# Shaping an antibody against ribosomal protein uL23

How does an antibody grip a surface where greasy side chains lie among charged ones and exposed backbone? Burying carbon is favorable, but a polar group stripped of water needs a new partner. That is the problem posed by this site on large ribosomal subunit protein uL23.

Target: MEARDILRKPIVTEKTMALLEDNKYSFLVDIKANKSEIKKAVEQIFKVKVEKVNTLIVKGKPKRVRNSVGRTSDVKKAIVKLREGDKIELFEGI

Starting antibody Fv: VH: QVQLPESGPRLVKPSETLSLTCSVSGESINKPGTIWTWIRQHPGKGLEWIGNIDSSGSTYYSPSLKTRLTISIDTSKNQFYLRLNSATAADTAVYYCARESLEIDEDLGAFDIDSVWGQGTTVTVSS VL: DIVMTQSPLSLPVTPGEPASISCRSSQSRLDSNRTYRLDWYLQKPGQSPQLLIYLIIFRSSGVPDRFSGSGSGTYFTLKISRVEAEDVGVYYCMQIFNNIWTFGQGTKVEIK

Predicted structure:
């Protein structure tokens, strides 16, 4: 799996904005990606060193379609801690 | 749907001020996480950034144009403006206004950058 | 202050074949431990520019999977895995540094 296919979107919430102070960056990632693949992807793409990766699965939500109940897809979030001094400029220019 | 028509005089005489208006429809110009931008494109050439303004009135200008350039915003009219003093033939270009907005999914917090450009207006600086 | 240099400036392609465009930043102070915003735009014939890729790799909404970005430091690449006729136009990289936007000179992609 190529590095560019692993990272899907950056994640910005009140919680993840607080994590930026601790040099932690949050991403939506491919659900099949493991921590080692995520670490390599972030390091290769952003030219930073990753100290730690935490992942979690967010279960899909119930979705009502006519007389049945379906679910939205499960997604994987990753929290990536960078080596001190390394940064990714997510918001410059906005 | 956001639209950004540019308007203003299409012919400007040398030494006069080039003035353009970008009228924003489909959203408030005060939308947080949004930057309002002017870009131009000289005949047969690539894109050149002019400058931008946020909803608070903070501006950033291209260093090459800074001494002649004013970008301003009028929230009551939902418009932002370009003024380029002391026009020369080198200012002949297509002028675009553009908007970049940070869009955040409430559920997941996934963000995207949404970019919308006007159709462009040609300004000729000539006697 | 920054110059963004694209290569090639003209790129004739056959539909169905891959295409690759490079972009290099002249900023000598870009640290190896920091990534700066790098975006890609497409201007199709007769149209306004549209955002394709932001922050090196992320596709803007509605951009097909055949477009991908990569790179780091001062060297970046946009790839189209299989060019379609609708992909013709001029591609620009753009870097933001200290809130100053700098576009590359453009790469014209056209069907040969």
């Amino acid at each position: 799996m190529e590095a560019r296919d692993i990272l899907r979107k950056p994640i910005v919430t009140e919680k993840t904005m607080a994590l930026l102070e601790d040099n932690k960056y949050s991403f939506l990632v491919d659900i099949k990606a493991n921590k080692s693949e995520i670490k390599k992807a972030v390091e290769q793409i952003f030219k930073v060193k990753v100290e730690k990766v935490n992942t979690l699965i967010v279960k899909g939500k119930p979705k009502r379609v006519r007389n049945s109940v379906g679910r939205t897809s499960d997604v994987k979030k990753a929290i990536v801690k960078l080596r001190e001094g390394d940064k990714i400029e997510l918001f410059e220019g906005i | 749907q956001v639209q950004l028509p540019e308007s203003g005089p299409r012919l400007v005489k040398p030494s006069e001020t080039l003035s353009l208006t970008c009228s924003v429809s489909g959203e408030s110009i005060n939308k947080p996480g949004t930057i309002w931008t002017w870009i131009r494109q000289h005949p047969g050439k690539g894109l050149e950034w002019i400058g931008n303004i946020d909803s608070s009135g903070s501006t950033y200008y291209s260093p090459s144009l800074k001494t002649r350039l004013t970008i301003s915003i009028d929230t009551s009219k939902n418009q932002f403006y370009l003024r380029l003093n002391s026009a020369t033939a080198a200012d002949t270009a297509v002028y675009y206004c553009a908007r970049e907005s940070l869009e955040i999914d409430e559920d997941l917090g996934a963000f995207d950058i949404d970019s919308v450009w006007g159709q462009g207006t040609t300004v000729t600086v000539s006697s | 202050d920054i110059v963004m240099t694209q290569s090639p400036l003209s790129l004739p392609v056959t539909p169905g074949e891959p295409a690759s465009i490079s972009c290099r930043s002249s900023q000598s102070r870009l640290d190896s431990n920091r990534t700066y915003r790098l975006d890609w735009y497409l201007q199709k014939p007769g149209q306004s520019p549209q955002l394709l890729i932001y922050l090196i790799i992320f596709r803007s909404s509605g951009v097909p999977d055949r477009f991908s970005g990569s790179g780091s430091g001062t060297y970046f690449t946009l790839k189209i895995s299989r060019v379609e006729a609708e992909d013709v136009g001029v591609y620009y990289c753009m870097q933001i540094f200290n809130n100053i936007w700098t576009f590359g000179q453009g790469t014209k992609v056209e069907i040969k």

Every structure and binding outcome here is a prediction, with no affinity experiment behind it. Numbering runs sequentially along each chain. Antibody residues carry HC or LC for heavy or light chain, and unprefixed residues belong to the target. Each variant is compared with the parent, the best design so far.

## HC E to V at position 100

What follows from removing this CDR-H3 charge? Computed binding goes up, and the variant becomes the parent. The glutamate had no steady target partner, whereas valine grazes I94 and LC R37 now meets it too. A nonpolar neighbor probably suits I94 better than an acid.

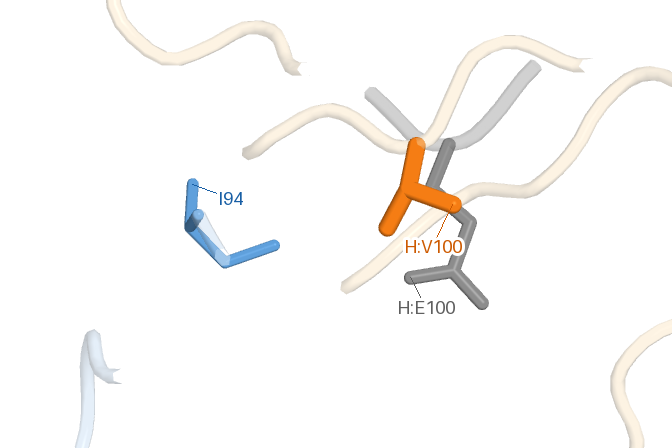
HC E to V at position 100 near I94, with the old side chain gray, the new orange and target residues blue, as in all close-ups. Here and below, any dashes link polar atoms that lie close in one sampled model; the description keeps to bonds found in a majority of the models.

## LC N to F at position 33 and R to Y at position 37

How does CDR-L1 fare with two new rings? Computed binding falls steeply, and no reliable complex emerges. In the parent, LC N33 pairs backbones with K87 and LC R37 hydrogen-bonds to the E92 backbone. Either ring might disrupt that arrangement.

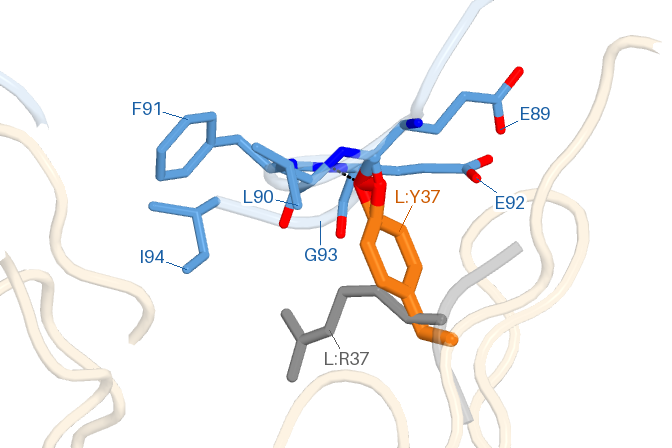
LC R to Y at position 37, with E89 through I94.

## HC L to E at position 108 and I to F at position 113; LC L to F at position 55

What do an acid and two phenylalanines bring? Computed binding goes down. LC F55 reaches beyond F46 to I88, E89 and L90, and HC F113 keeps I94. HC E108, however, sets a charge against nonpolar L28 and V75, which may outweigh the wider contact.

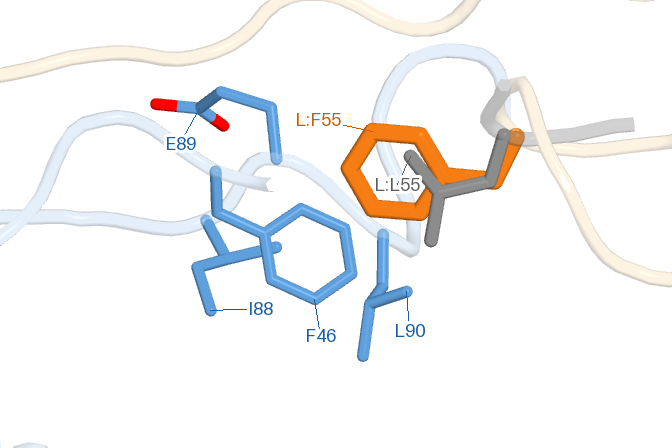
LC L to F at position 55, with F46, I88, E89 and L90.

## LC R to K at position 37, F to W at position 58 and N to K at position 99

Do two lysines and a larger ring matter? Computed binding holds about level, so the parent stays. In CDR-L2, LC W58 adds hydrogen bonds to the L7 and R8 backbone, and LC K37 adds one to that of E89. But LC R34 loses its E89 salt bridge and LC K99 gives up a bond to E92, so gains and losses may cancel.

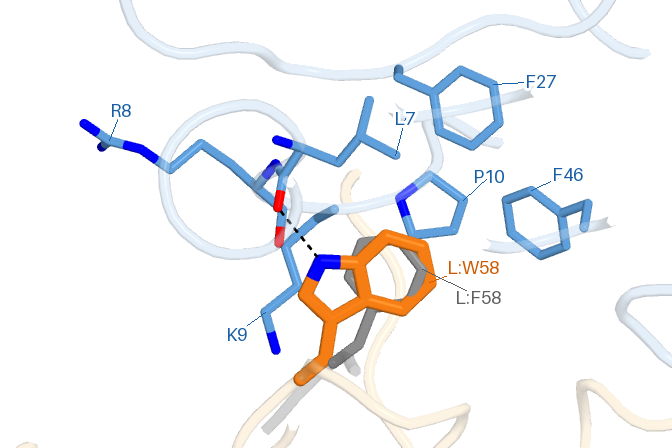
LC F to W at position 58, with L7 through P10, F27 and F46.

## LC T to L at position 35, R to N at position 37 and F to Y at position 58

What if all three light-chain loop positions change together? Down goes computed binding, sharply, with no trustworthy placement of the antibody. The parent's LC T35 hydrogen-bonds to the F46 backbone, which leucine's side chain cannot do. That is one suspect among three edits.

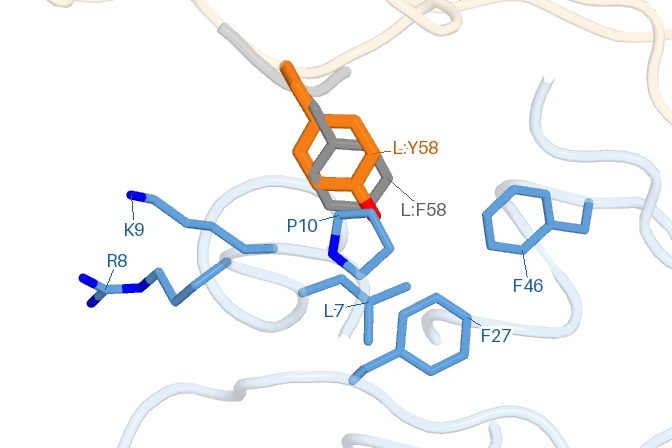
LC F to Y at position 58, with L7 through P10, F27 and F46.

## LC T to V at position 35, I to F at position 56 and I to D at position 57

How does this rearrangement of polar and nonpolar groups fare? It brings a large drop in computed binding. Valine mimics threonine's shape and keeps the backbone pairing with K87 and E89, but loses the hydrogen bond to F46. LC F56 reaches F46, while LC D57 loses R4 and L7 and leaves a charge against I45. Both the missing hydroxyl and the acid plausibly hurt.

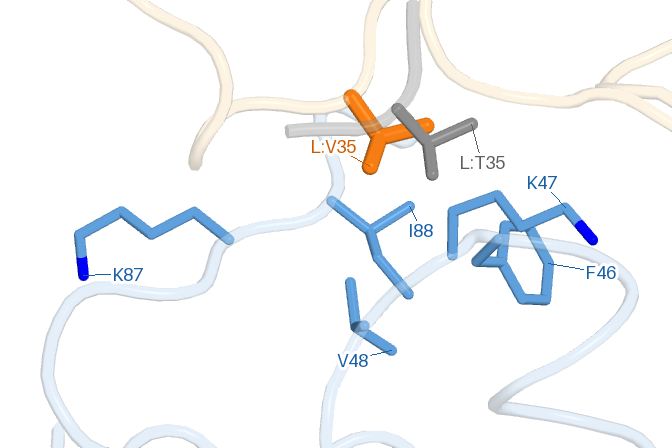
LC T to V at position 35, with F46, K47, V48, K87 and I88.

## HC A to G at position 110, F to Y at position 111 and S to A at position 115

What comes of trimming CDR-H3 twice and adding a ring hydroxyl? Computed binding declines. HC Y111 keeps V12 but loses F91 and the backbone bond to P10, and HC G110 lets go of K9 and L28. HC position 115 has no steady contact either way. The loop seems to sit less snugly.

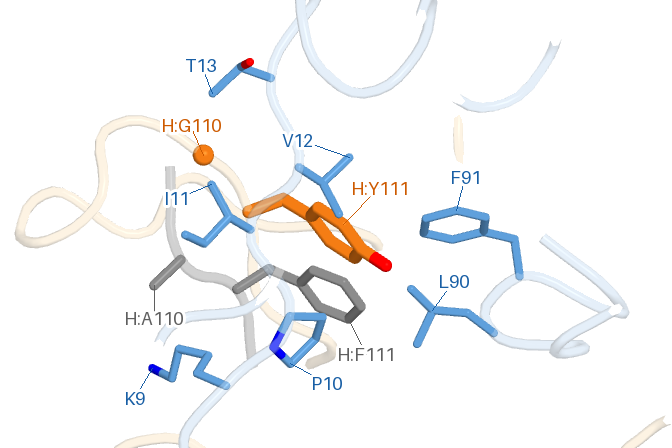
HC F to Y at position 111 and A to G at position 110, with K9 through T13, L90 and F91.

## HC G to V at position 109; LC N to W at position 33

What happens when both of these loop residues grow? Computed binding plunges. The backbone bonds from HC position 109 to V12 and LC position 33 to K87 disappear, and the new side chains only skim the target. Bulk probably holds the backbones apart.

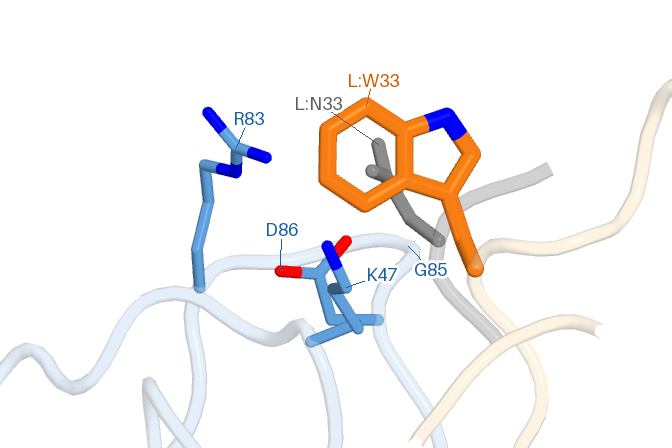
LC N to W at position 33, with K47, R83, G85 and D86.

## HC L to N at position 108; LC I to V at position 96

And an amide in CDR-H3 with a shorter side chain in CDR-L3? Computed binding rises, giving a new parent. HC N108 leaves V75 and brushes I11, L28 and K77, while LC V96 keeps E92 but loses G93. Elsewhere HC I104 meets V12 and LC Y54 meets P10, so the benefit may be indirect.

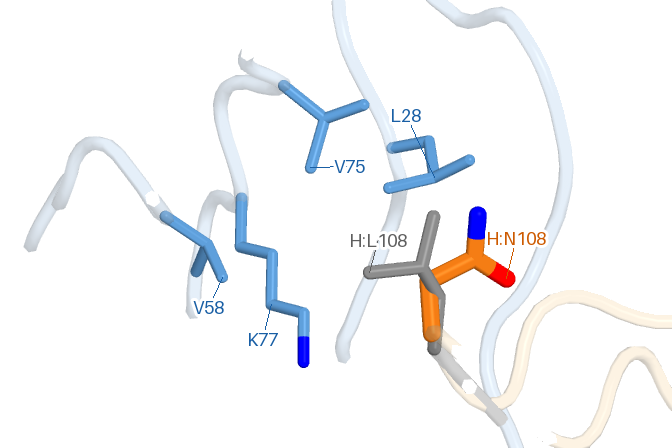
HC L to N at position 108, with L28, V58, V75 and K77.

## HC I to L at position 35, L to A at position 102 and F to I at position 111

Are these nonpolar side chains interchangeable? Computed binding goes down. In CDR-H1, HC L35 still reaches I94, but HC A102 loses both F91 and I94. HC I111 keeps its backbone bond while covering less of P10 and I11. Thinner hydrophobic cover is the likely cost.

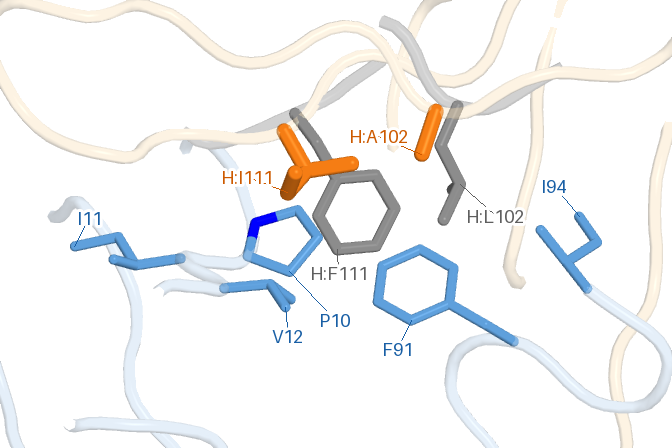
HC F to I at position 111 and L to A at position 102, with P10, I11, V12, F91 and I94.

## HC F to Y at position 111; LC S to N at position 32 and I to V at position 56

How much do these conservative edits matter? Enough to lower computed binding. HC Y111 gains a hydrogen bond to the L90 backbone but loses I11 and F91. LC V56 and LC L55 both lose F46, while LC position 32 still just grazes K47. The new bond apparently cannot repay the lost nonpolar contact.

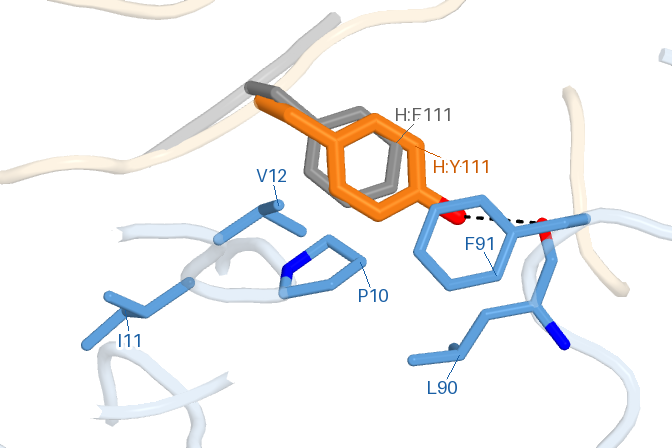
HC F to Y at position 111, with P10, I11, V12, L90 and F91.

## HC N to D at position 108 and G to A at position 109; LC I to T at position 56

What do an acid, a methyl and a hydroxyl do together? Computed binding drops a long way. HC D108 lies against greasy L28, and LC T56 loses F46. HC A109 keeps the V12 backbone bond, so any penalty there is subtler, perhaps a loss of glycine's conformational freedom.

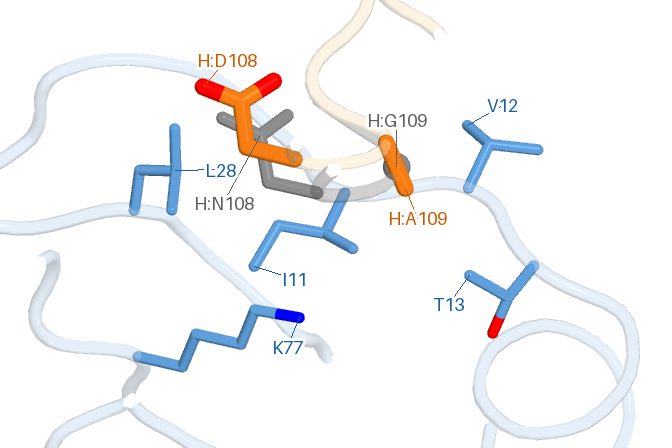
HC G to A at position 109 and N to D at position 108, with I11, V12, T13, L28 and K77.

## HC I to V at position 35 and A to G at position 110; LC N to G at position 33

What if three side chains shrink? Computed binding climbs, and this variant takes over as parent. LC G33 bonds to the backbone of K47 as well as K87, suggesting that glycine allows a closer approach. HC V35 keeps I94, and HC N108 settles against L28 as HC G110 eases away. That last glycine also appeared in a losing variant, so its own contribution is unclear.

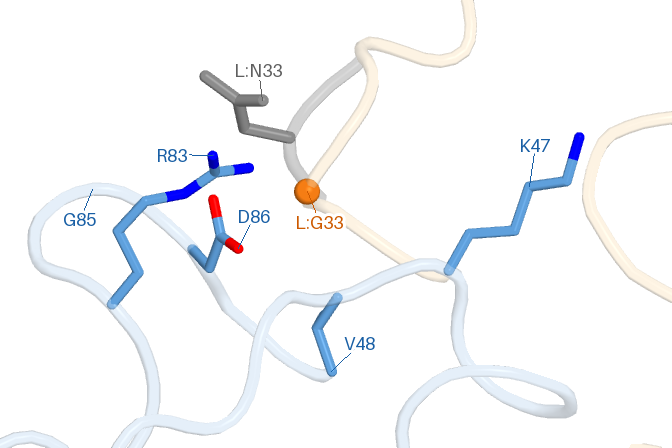
LC N to G at position 33, with K47, V48, R83, G85 and D86.

## HC G to K at position 110 and F to Y at position 111; LC S to T at position 32

How does the tyrosine fare in this company? The result is lower computed binding. HC Y111 keeps the phenylalanine's contacts and bonds to the L90 backbone, and LC T32 changes little. HC K110 takes over L28 from HC N108, and its charge may be unwelcome there.

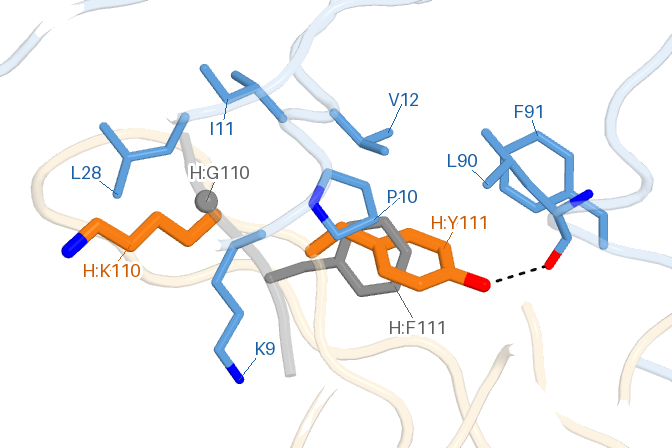
HC F to Y at position 111 and G to K at position 110, with K9 through V12, L28, L90 and F91.

## HC N to T at position 108; LC R to P at position 37 and F to V at position 97

What follows from threonine, proline and valine here? Computed binding goes up, and all three edits carry forward. HC T108 preserves the L28 contact and backbone bond to K77, while LC V97 remains peripheral. LC P37 trades arginine's hydrogen bond for close contact with E89 and E92, and LC Y36 also meets E92. Proline may steady the loop in a fitting shape.

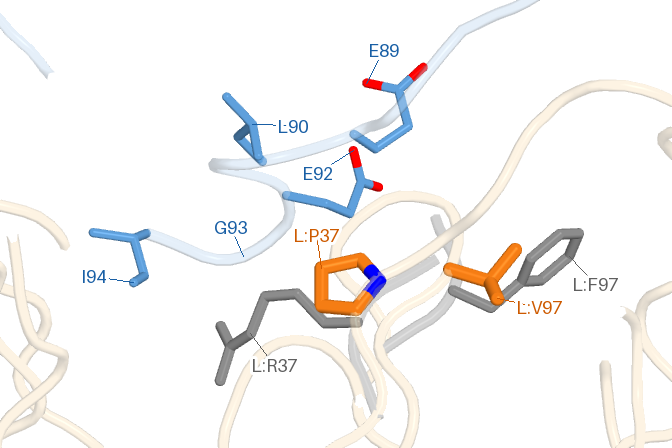
LC R to P at position 37 and F to V at position 97, with E89, L90, E92, G93 and I94.

## HC T to V at position 108 and G to F at position 110; LC P to R at position 37

What if arginine returns alongside a greasier CDR-H3? Computed binding decreases. LC R37 recovers its E92 backbone bond and HC F110 meets I11, but HC V108 loses both L28 and K77. The missing hydroxyl or the nearby ring could be shifting the loop.

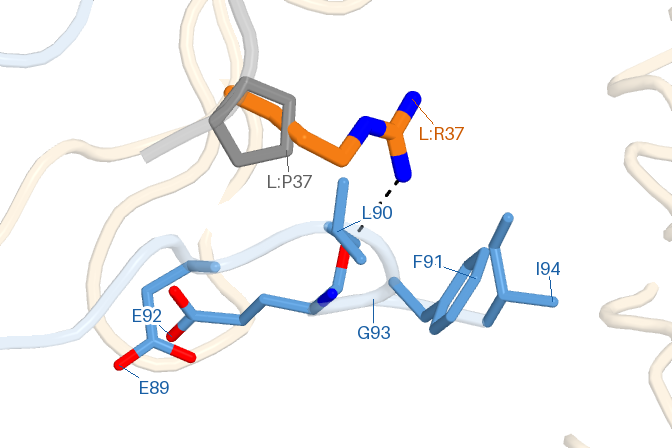
LC P to R at position 37, with E89 through I94.

## HC L to R at position 102, G to Q at position 109 and G to N at position 110

How does a more polar CDR-H3 fare? Computed binding falls heavily. HC Q109 hydrogen-bonds to K77 but forfeits the backbone bond to V12. HC R102 loses I94, and HC N110 meets K9 and L28 as HC T108 loses L28. These new contacts seem poor substitutes for the old.

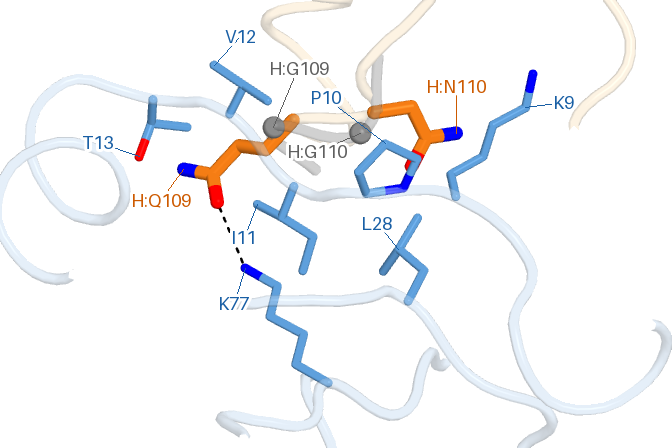
HC G to Q at position 109 and G to N at position 110, with K9 through T13, L28 and K77.

## The best design and what this target asks for

The best design is the variant that introduced LC P37. It retains HC V35, V100, T108 and G110, and LC G33, P37, V96 and V97. Its computed binding is far above the starting antibody's, with a confidently predicted interface.

Final Fv: VH: QVQLPESGPRLVKPSETLSLTCSVSGESINKPGTVWTWIRQHPGKGLEWIGNIDSSGSTYYSPSLKTRLTISIDTSKNQFYLRLNSATAADTAVYYCARVSLEIDEDTGGFDIDSVWGQGTTVTVSS VL: DIVMTQSPLSLPVTPGEPASISCRSSQSRLDSGRTYPLDWYLQKPGQSPQLLIYLIIFRSSGVPDRFSGSGSGTYFTLKISRVEAEDVGVYYCMQVVNNIWTFGQGTKVEIK

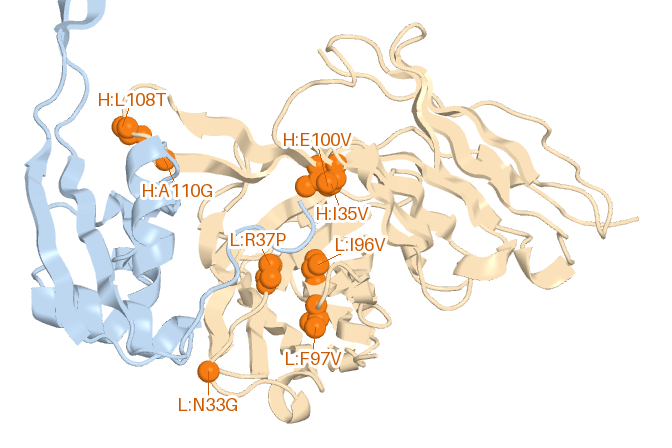
The whole final complex, with the target pale blue, the binder pale orange and side chains that differ from the start as orange spheres.

The predictions favor backbone pairing on two fronts. HC G109 and HC F111 bond to V12 and P10, while LC G33 and LC T35 pair with the K87 to E89 stretch. Glycine appears best at HC 109 and LC 33, and threonine at LC 35, where it can also bond to F46.

Around these, the models favor nonpolar cover: HC V35, V100 and L102 on I94, HC F111 on P10, V12 and F91, and LC I56, I57 and F58 across L7, P10, I45 and F46. Small, neutral, polar residues suit HC 108, and proline suits LC 37. Salt bridges persist from HC D112 to K9 and LC R34 to E89.

Since most edits come in groups, individual blame is uncertain. Still, the predictions argue against bulk beside the paired backbones, acids against L28 or I45, and giving up hydrophobic contact for an extra hydrogen bond.